The target is a DUF1795 domain-containing protein from Oscillospiraceae.

Target sequence: MIGGNYMLQFAGGRFSAHGVSFTMPDGFYLHDEMFHPFALCCLSPNQRVYITVEIAPDGREVLSGLQALFEENPSLHPASVVRPITVNATRGYDVLYDCNNISYYQARLRFAGGQIVTCIAQCEQQSGMDLRENTAVQALLHTIRAE

Starting minibinder: ERLSLSELIRLINENRGKVDFVLEIRPDDDDDDDDDYDPDYDYYRLRLTARIGGRLYTAVARIRIRRPR

Predicted structure:
């Protein structure tokens, strides 16, 4: 819950909030129907890949938060184990999962200041796309940094 | 000048590389006789302000988000 004013800024080609910034992948554009107060939703030019990024100022420990996701949402079906990851020396966890006909990839990174960045990518399941290895998803993850 | 949120996002997308913007979000907890208030949701007011070609554009919208567990 936002306890006061929250500000997501876009300047110099970067999105920033809570002292963390990132860039949208090349060619992606903002999705006007999925605007969320803590999240940027962007879409690939061919409309096959959605990426949502949330920057939270704090939150639950990342591993337990991802495990709770499946406990709280039985319709989500894990397609991988929840695995530790490191992106530019920042630690977190990721997971692949499915719901109905949609494939999802989620990565959560915890920064030293306590911020948690959640990146969720999705596509049609029948596409057979491996979202964890998707070039745009990985490019976005590697742009996330503390300011 | 005031636009709808969808109109302003479209302008931002059409002018990528030439735009700066700020999205401001605050709680919009209106308890005064709000017939459609749902206690399972948190309500927010969004203001999107963008500078495009030297002009400022603003869009305001209200949204609701189901409360987390």
């Amino acid at each position: 819950m936002i306890g006061g004013n929250y500000m997501l800024q876009f300047a110099g080609g970067r999105f920033s909030a809570h002292g963390v910034s990132f860039t949208m992948p090349d060619g992606f554009y903002l999705h006007d129907e999925m605007f969320h107060p803590f999240a940027l939703c962007c879409l690939s030019p061919n409309q096959r890949v959605y990426i949502t990024v949330e920057i939270a100022p704090d939150g639950r420990e990342v591993l337990s938060g991802l495990q709770a996701l499946f406990e709280e949402n039985p319709s989500l079906h894990p397609a991988s184990v929840v695995r530790p990851i490191t992106v530019n020396a920042t630690r977190g966890y990721d997971v692949l999962y499915d719901c109905n006909n949609i494939s999802y990839y989620q990565a959560r990174l915890r920064f030293a200041g306590g911020q948690i960045v959640t990146c969720i990518a999705q596509c049609e399941q029948q596409s057979g796309m491996d979202l964890r290895e998707n070039t745009a998803v990985q490019a976005l993850l590697h742009t996330i940094r503390a300011e | 000048e005031r636009l709808s949120l969808s109109e302003l996002i479209r302008l931002i997308n059409e002018n990528r590389g030439k735009v700066d913007f700020v999205l401001e979000i605050r709680p919009d907890d209106d308890d005064d006789d709000d017939d459609d208030y749902d206690p399972d949701y948190d309500y927010y007011r969004l203001r999107l302000t963008a500078r495009i070609g030297g002009r400022l554009y603003t869009a305001v919208a209200r949204i609701r988000i189901r409360r987390p567990r």

All structures and outcomes here are computer predictions, with nothing measured in a lab.

Q: What does S6E+V19I+L23T+R69A do to the starting binder? Its L23, in the first strand, pairs backbones with target L8 and packs against L8 and F35. S6 grazes target D32, V19 touches F10, and R69 touches E72.

A: Computed binding drops sharply, and no reliable pose emerges. Threonine may be too small and polar for L23's greasy site, but any of the swaps could contribute. The starting design remains the template, the best so far and the base for the next variant.

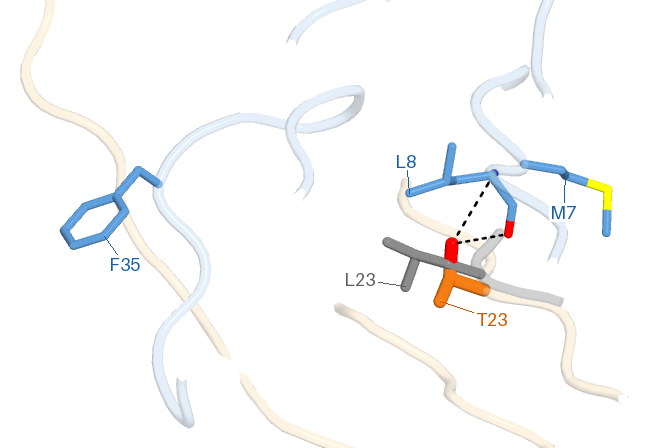
L23T near target M7, L8 and F35, with the old side chain gray, the new one orange and target residues blue. Here and below, any dashes link polar atoms that lie close in one sampled model; the text counts only contacts that most of the models share.

Q: How about I9K+V22T+R26M+P27K? In the binder's helix, I9 sits against target L30, D32 and F35. Along the first strand, V22 meets target M7, R26 brushes G4 and N5, and P27 rests on I2 and G4.

A: This variant is expected to be a weaker binder. T22 adds target Q9 and M26 settles against N5, but K9 loses L30 and K27 makes only glancing contact. The lost packing may outweigh the gains.

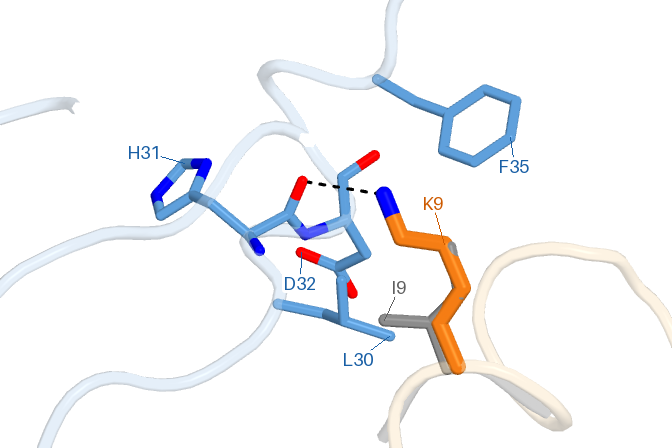
I9K beside target L30, D32 and F35.

Q: What happens with R16V+I25T+R66P? The loop residue R16 hydrogen-bonds to the backbone of target F28. I25 pairs backbones with target Y6 and packs on Y6 and P37, while R66 has no steady contact.

A: The modelled interaction gets stronger, and all three swaps enter the template. T25 keeps the pairing, touches target P37 and F38, and hydrogen-bonds to P37's backbone. V16 only grazes target F10. Threonine suits a strand and brings a hydroxyl, a plausible source of the gain, though it isn't tested alone.

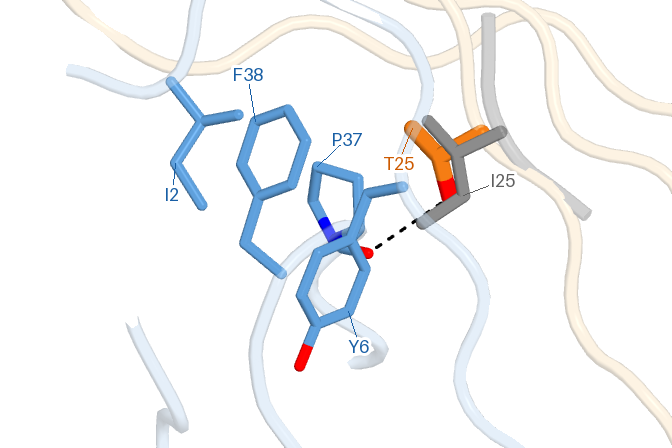
I25T among target Y6, P37 and F38.

Q: And D20N+F21Q+L23F, all in the first strand? D20 touches target A11. F21 pairs backbones with target F10 and nestles among F10, F15 and L30, while L23 pairs with L8 and contacts F35.

A: Computed binding falls steeply, with no dependable pose. A polar glutamine probably suits F21's hydrophobic pocket poorly, and the bulkier F23 may add crowding.

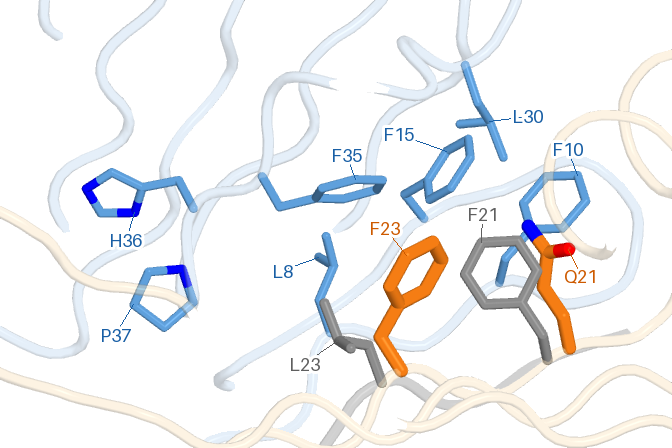
F21Q and L23F with target L8, F10, F15, L30 and F35.

Q: Where does S6K+V19L+V22Y+R26N lead? S6 and R26 just reach target D32 and N5, respectively. V19 lies against target F10, and V22 against M7.

A: To a weaker modelled interaction. K6 forms a salt bridge with target E33, Y22 adds Q9, and N26 hydrogen-bonds to N5. However, binder L23 loses target F35 and binder I65 loses H36, so new peripheral contacts may not make up for looser hydrophobic packing.

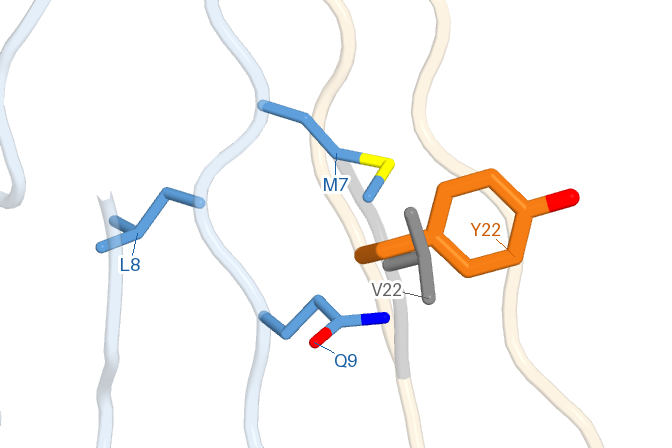
V22Y beside target M7, L8 and Q9.

Q: What about S6A alone, where the helix skims target D32?

A: Computed binding holds steady, and the template stays. Alanine skims D32 too, suggesting that the serine hydroxyl adds little.

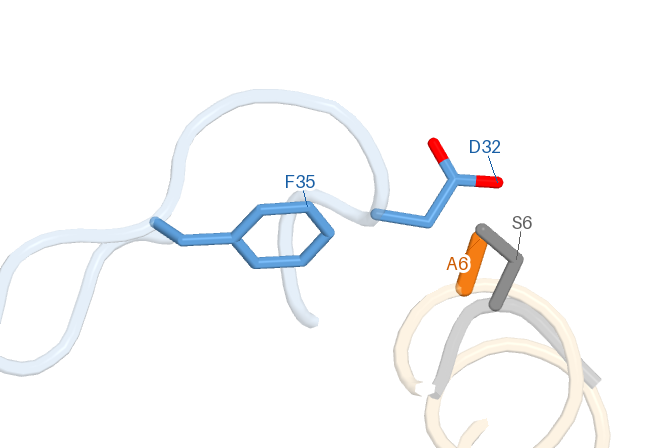
S6A near target D32 and F35.

Q: What does I9K do by itself, replacing the side chain that packs on target L30, D32 and F35?

A: The modelled interaction is about the same, and the swap isn't kept. K9 gives up target L30 and F35 but touches D32 and M34 and hydrogen-bonds to D32's backbone, perhaps an even trade. This hints that the other swaps mattered in the earlier I9K variant.

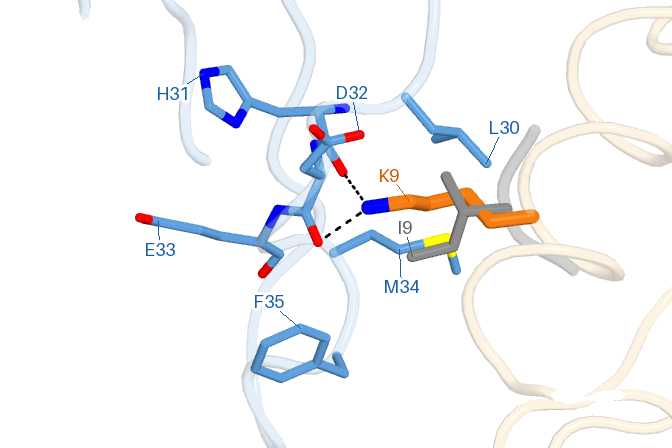
I9K with target L30, D32, M34 and F35.

Q: How does I12L+T25V+Y44V+R69K fare? I12 brushes target L30, and T25 hydrogen-bonds to the backbones of Y6 and P37. Y44, in the second strand, covers target P37 and F38, while R69 now has no steady partner.

A: Computed binding goes down. L12 packs more closely on target L30, but V44 trades F38 for I2. V25 has threonine's shape without its hydroxyl and loses the bond to target P37, which may explain part of the decline.

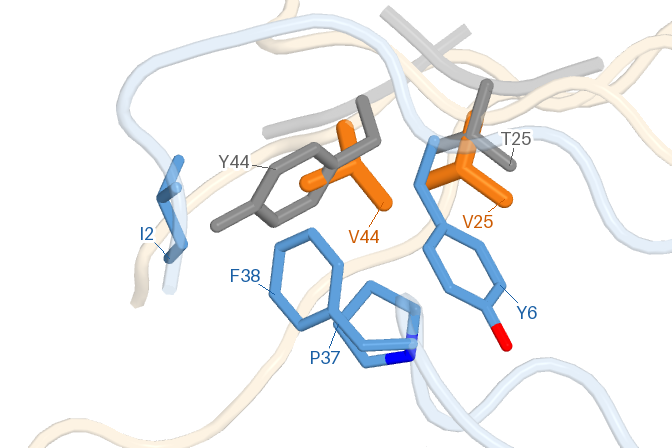
T25V and Y44V near target I2, Y6, P37 and F38.

Q: What follows from N13L? This helix asparagine touches target Y29 and L30 and hydrogen-bonds to L30's backbone.

A: A weaker binder is expected. Leucine still touches target L30 but loses Y29 and the hydrogen bond, and binder I9 and F21 slip off L30. The amide probably helps anchor the helix.

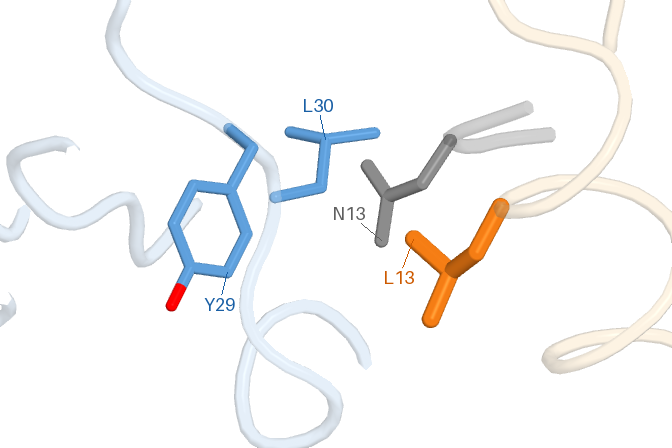
N13L beside target Y29 and L30.

Q: What about I9M+N13I+V19L+F21D? I9, N13 and F21 all meet target L30, while V19 and F21 share F10.

A: The modelled interaction gets much weaker, and the pose is uncertain. Likely causes are the loss of N13's amide and a negative charge placed in F21's hydrophobic pocket.

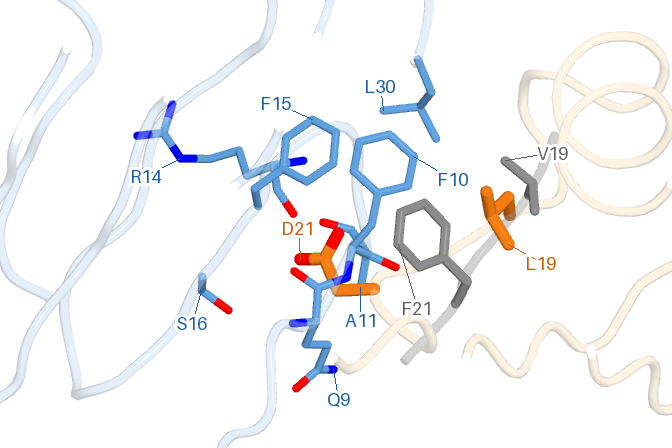
F21D and V19L near target F10, F15 and L30, with the variant overlaid on the template's pose.

Q: Does G17D matter, in a binder loop with no steady target contact at that position?

A: Computed binding goes up, and the swap joins the template. D17 makes no steady contact either, but binder R10 now meets target D32, forming a salt bridge in the updated template. The effect seems indirect, and the contacts don't reveal how it arises.

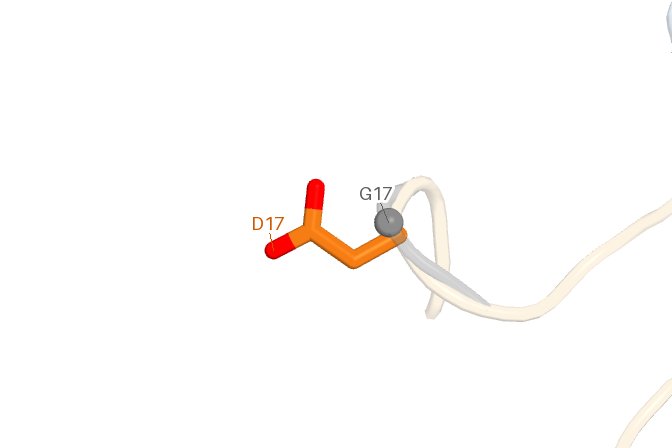
G17D, with no target residue close enough to draw.

Q: What comes of I9V+F21I+L46E? I9 contacts target L30, D32 and F35, F21 fills the pocket of F10, F15 and L30, and the second strand's L46 leans on P37.

A: This is expected to be a far weaker binder. V9 keeps its partners, but I21 no longer reaches target F15 or L30, and E46 only grazes F35, H36 and P37. Binder S6 and R10 also let go of target D32. An underfilled pocket and a charge beside nonpolar residues could both hurt.

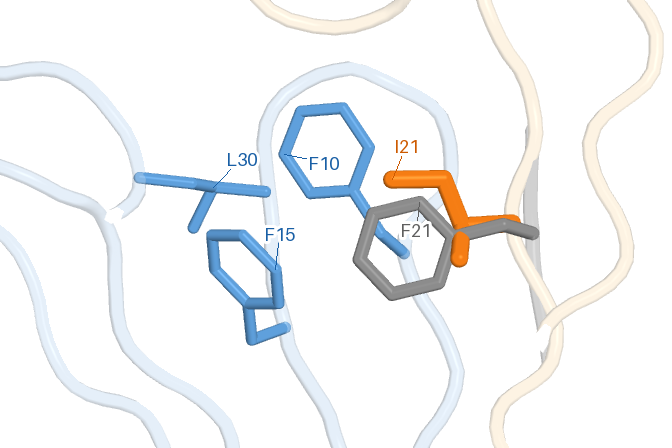
F21I with target F10, F15 and L30.

Q: And F21L+T25I+T58V+I65V? F21 spans target F10, F15 and L30, and T25 bonds to P37's backbone and touches F38. In the third strand, T58 has no steady contact and I65 rests on target P37.

A: Computed binding goes down a long way. V65 holds on to target P37, but L21 retains only F10, and I25 loses F38 and the bond to P37. Binder S6 and R10 again release target D32. Leucine, like isoleucine, seems a poor stand-in for the aromatic ring.

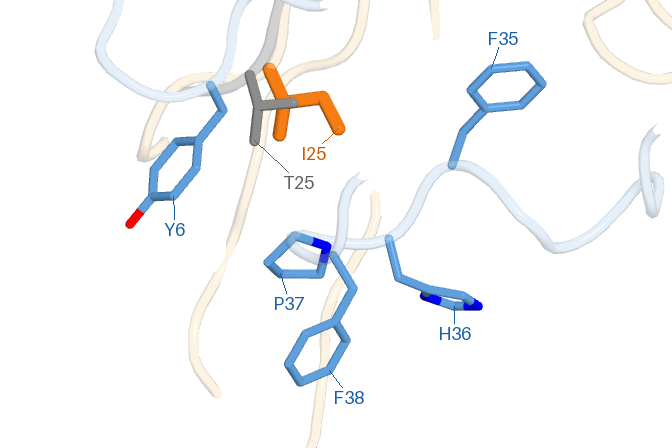
T25I near target Y6, P37 and F38.

Q: What does S6A do now that S6 hydrogen-bonds to the backbone of target D32?

A: The modelled interaction hardly moves, so serine stays. Alanine merely brushes D32, and the bond appears dispensable.

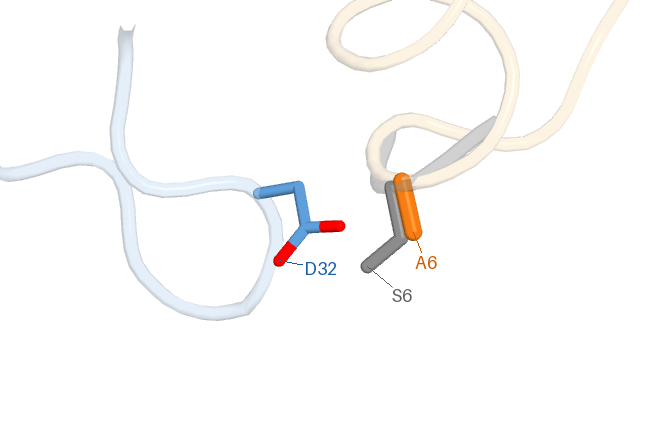
S6A beside target D32.

Q: How about L5I, where the helix packs against target F35?

A: Computed binding is essentially unchanged, as is the template. Isoleucine also meets F35, so either hydrophobic shape seems to serve.

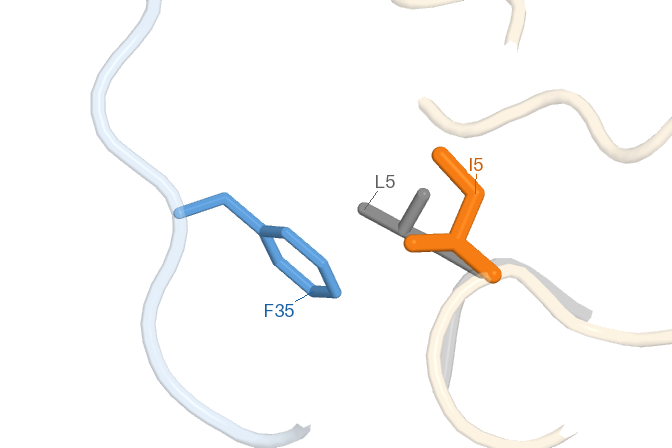
L5I beside target F35.

Q: What happens with N13L+T25K+R69M? N13 and T25 hydrogen-bond to the backbones of target L30 and P37, respectively, while R69 has no steady contact.

A: A much weaker binder is expected, with no trustworthy pose. N13L is already unfavorable alone, and a long, charged lysine in threonine's place probably compounds the loss.

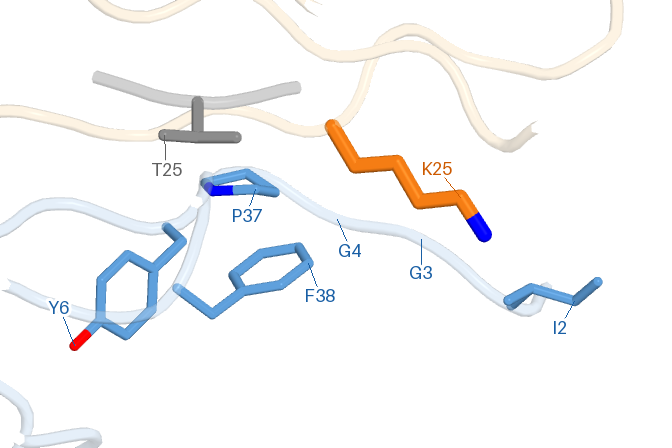
T25K near target Y6, P37 and F38, with the variant overlaid on the template's pose.

Q: What does K18N+D31A+D42A+L46T do? L46 packs on target P37. K18 and D31, in loops, and D42, in the second strand, have no steady target contact.

A: The modelled interaction gets much stronger, and all four swaps are kept. T46 only grazes target P37, and the other three still lack steady contacts. Yet binder F21 and L23 now reach target L40, and L23 regains its packing on L8. A smaller, uncharged residue at 46 may let the first strand settle closer. Removing two aspartates might also help against this acidic target, but no swap is isolated.

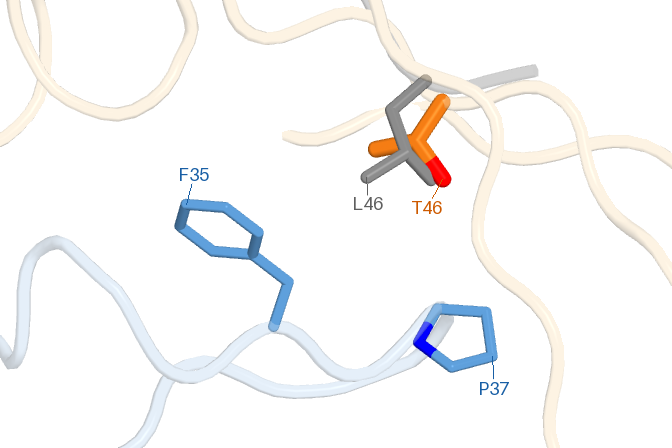
L46T near target F35 and P37.

That variant is the best overall, with computed binding far above the start and a confidently predicted interface. It carries R16V+G17D+K18N+I25T+D31A+D42A+L46T+R66P.

Final sequence: ERLSLSELIRLINENVDNVDFVLETRPDDDADDDDDYDPDYAYYRTRLTARIGGRLYTAVARIRIPRPR

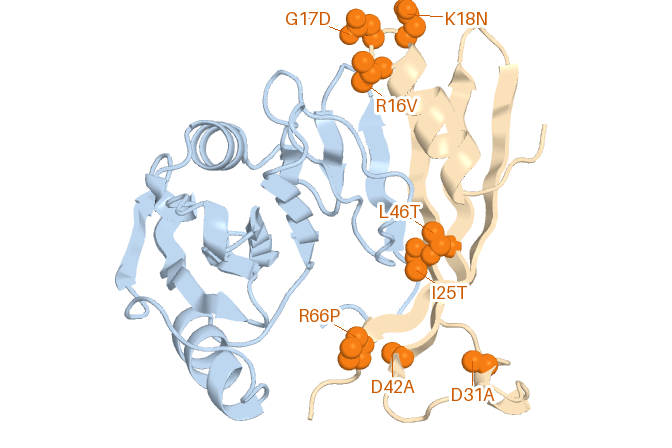
The final complex, with the target pale blue, the binder pale orange and side chains that differ from the start as orange spheres.

The predictions favor a binder strand that pairs with target Y6, L8 and F10 through positions 25, 23 and 21. They favor phenylalanine at 21, reaching target F10, F15, L30 and L40, leucine at 23, and threonine at 25 to bond with the target's P37 backbone. Every variant that replaces one of these three fares worse, though always alongside other swaps.

On the binder's helix, the predictions favor asparagine at 13 for the backbone of target L30, with hydrophobic residues covering F35 and R10 facing D32. Positions 5, 6 and 9 tolerate some change. Binder Y44, I63 and I65 cover the target loop around P37, and aspartate at 17 helps without steady contact. The things to avoid appear to be a smaller or polar residue at 21, a purely hydrophobic one at 13 or 25, and a charge at 21, 25 or 46.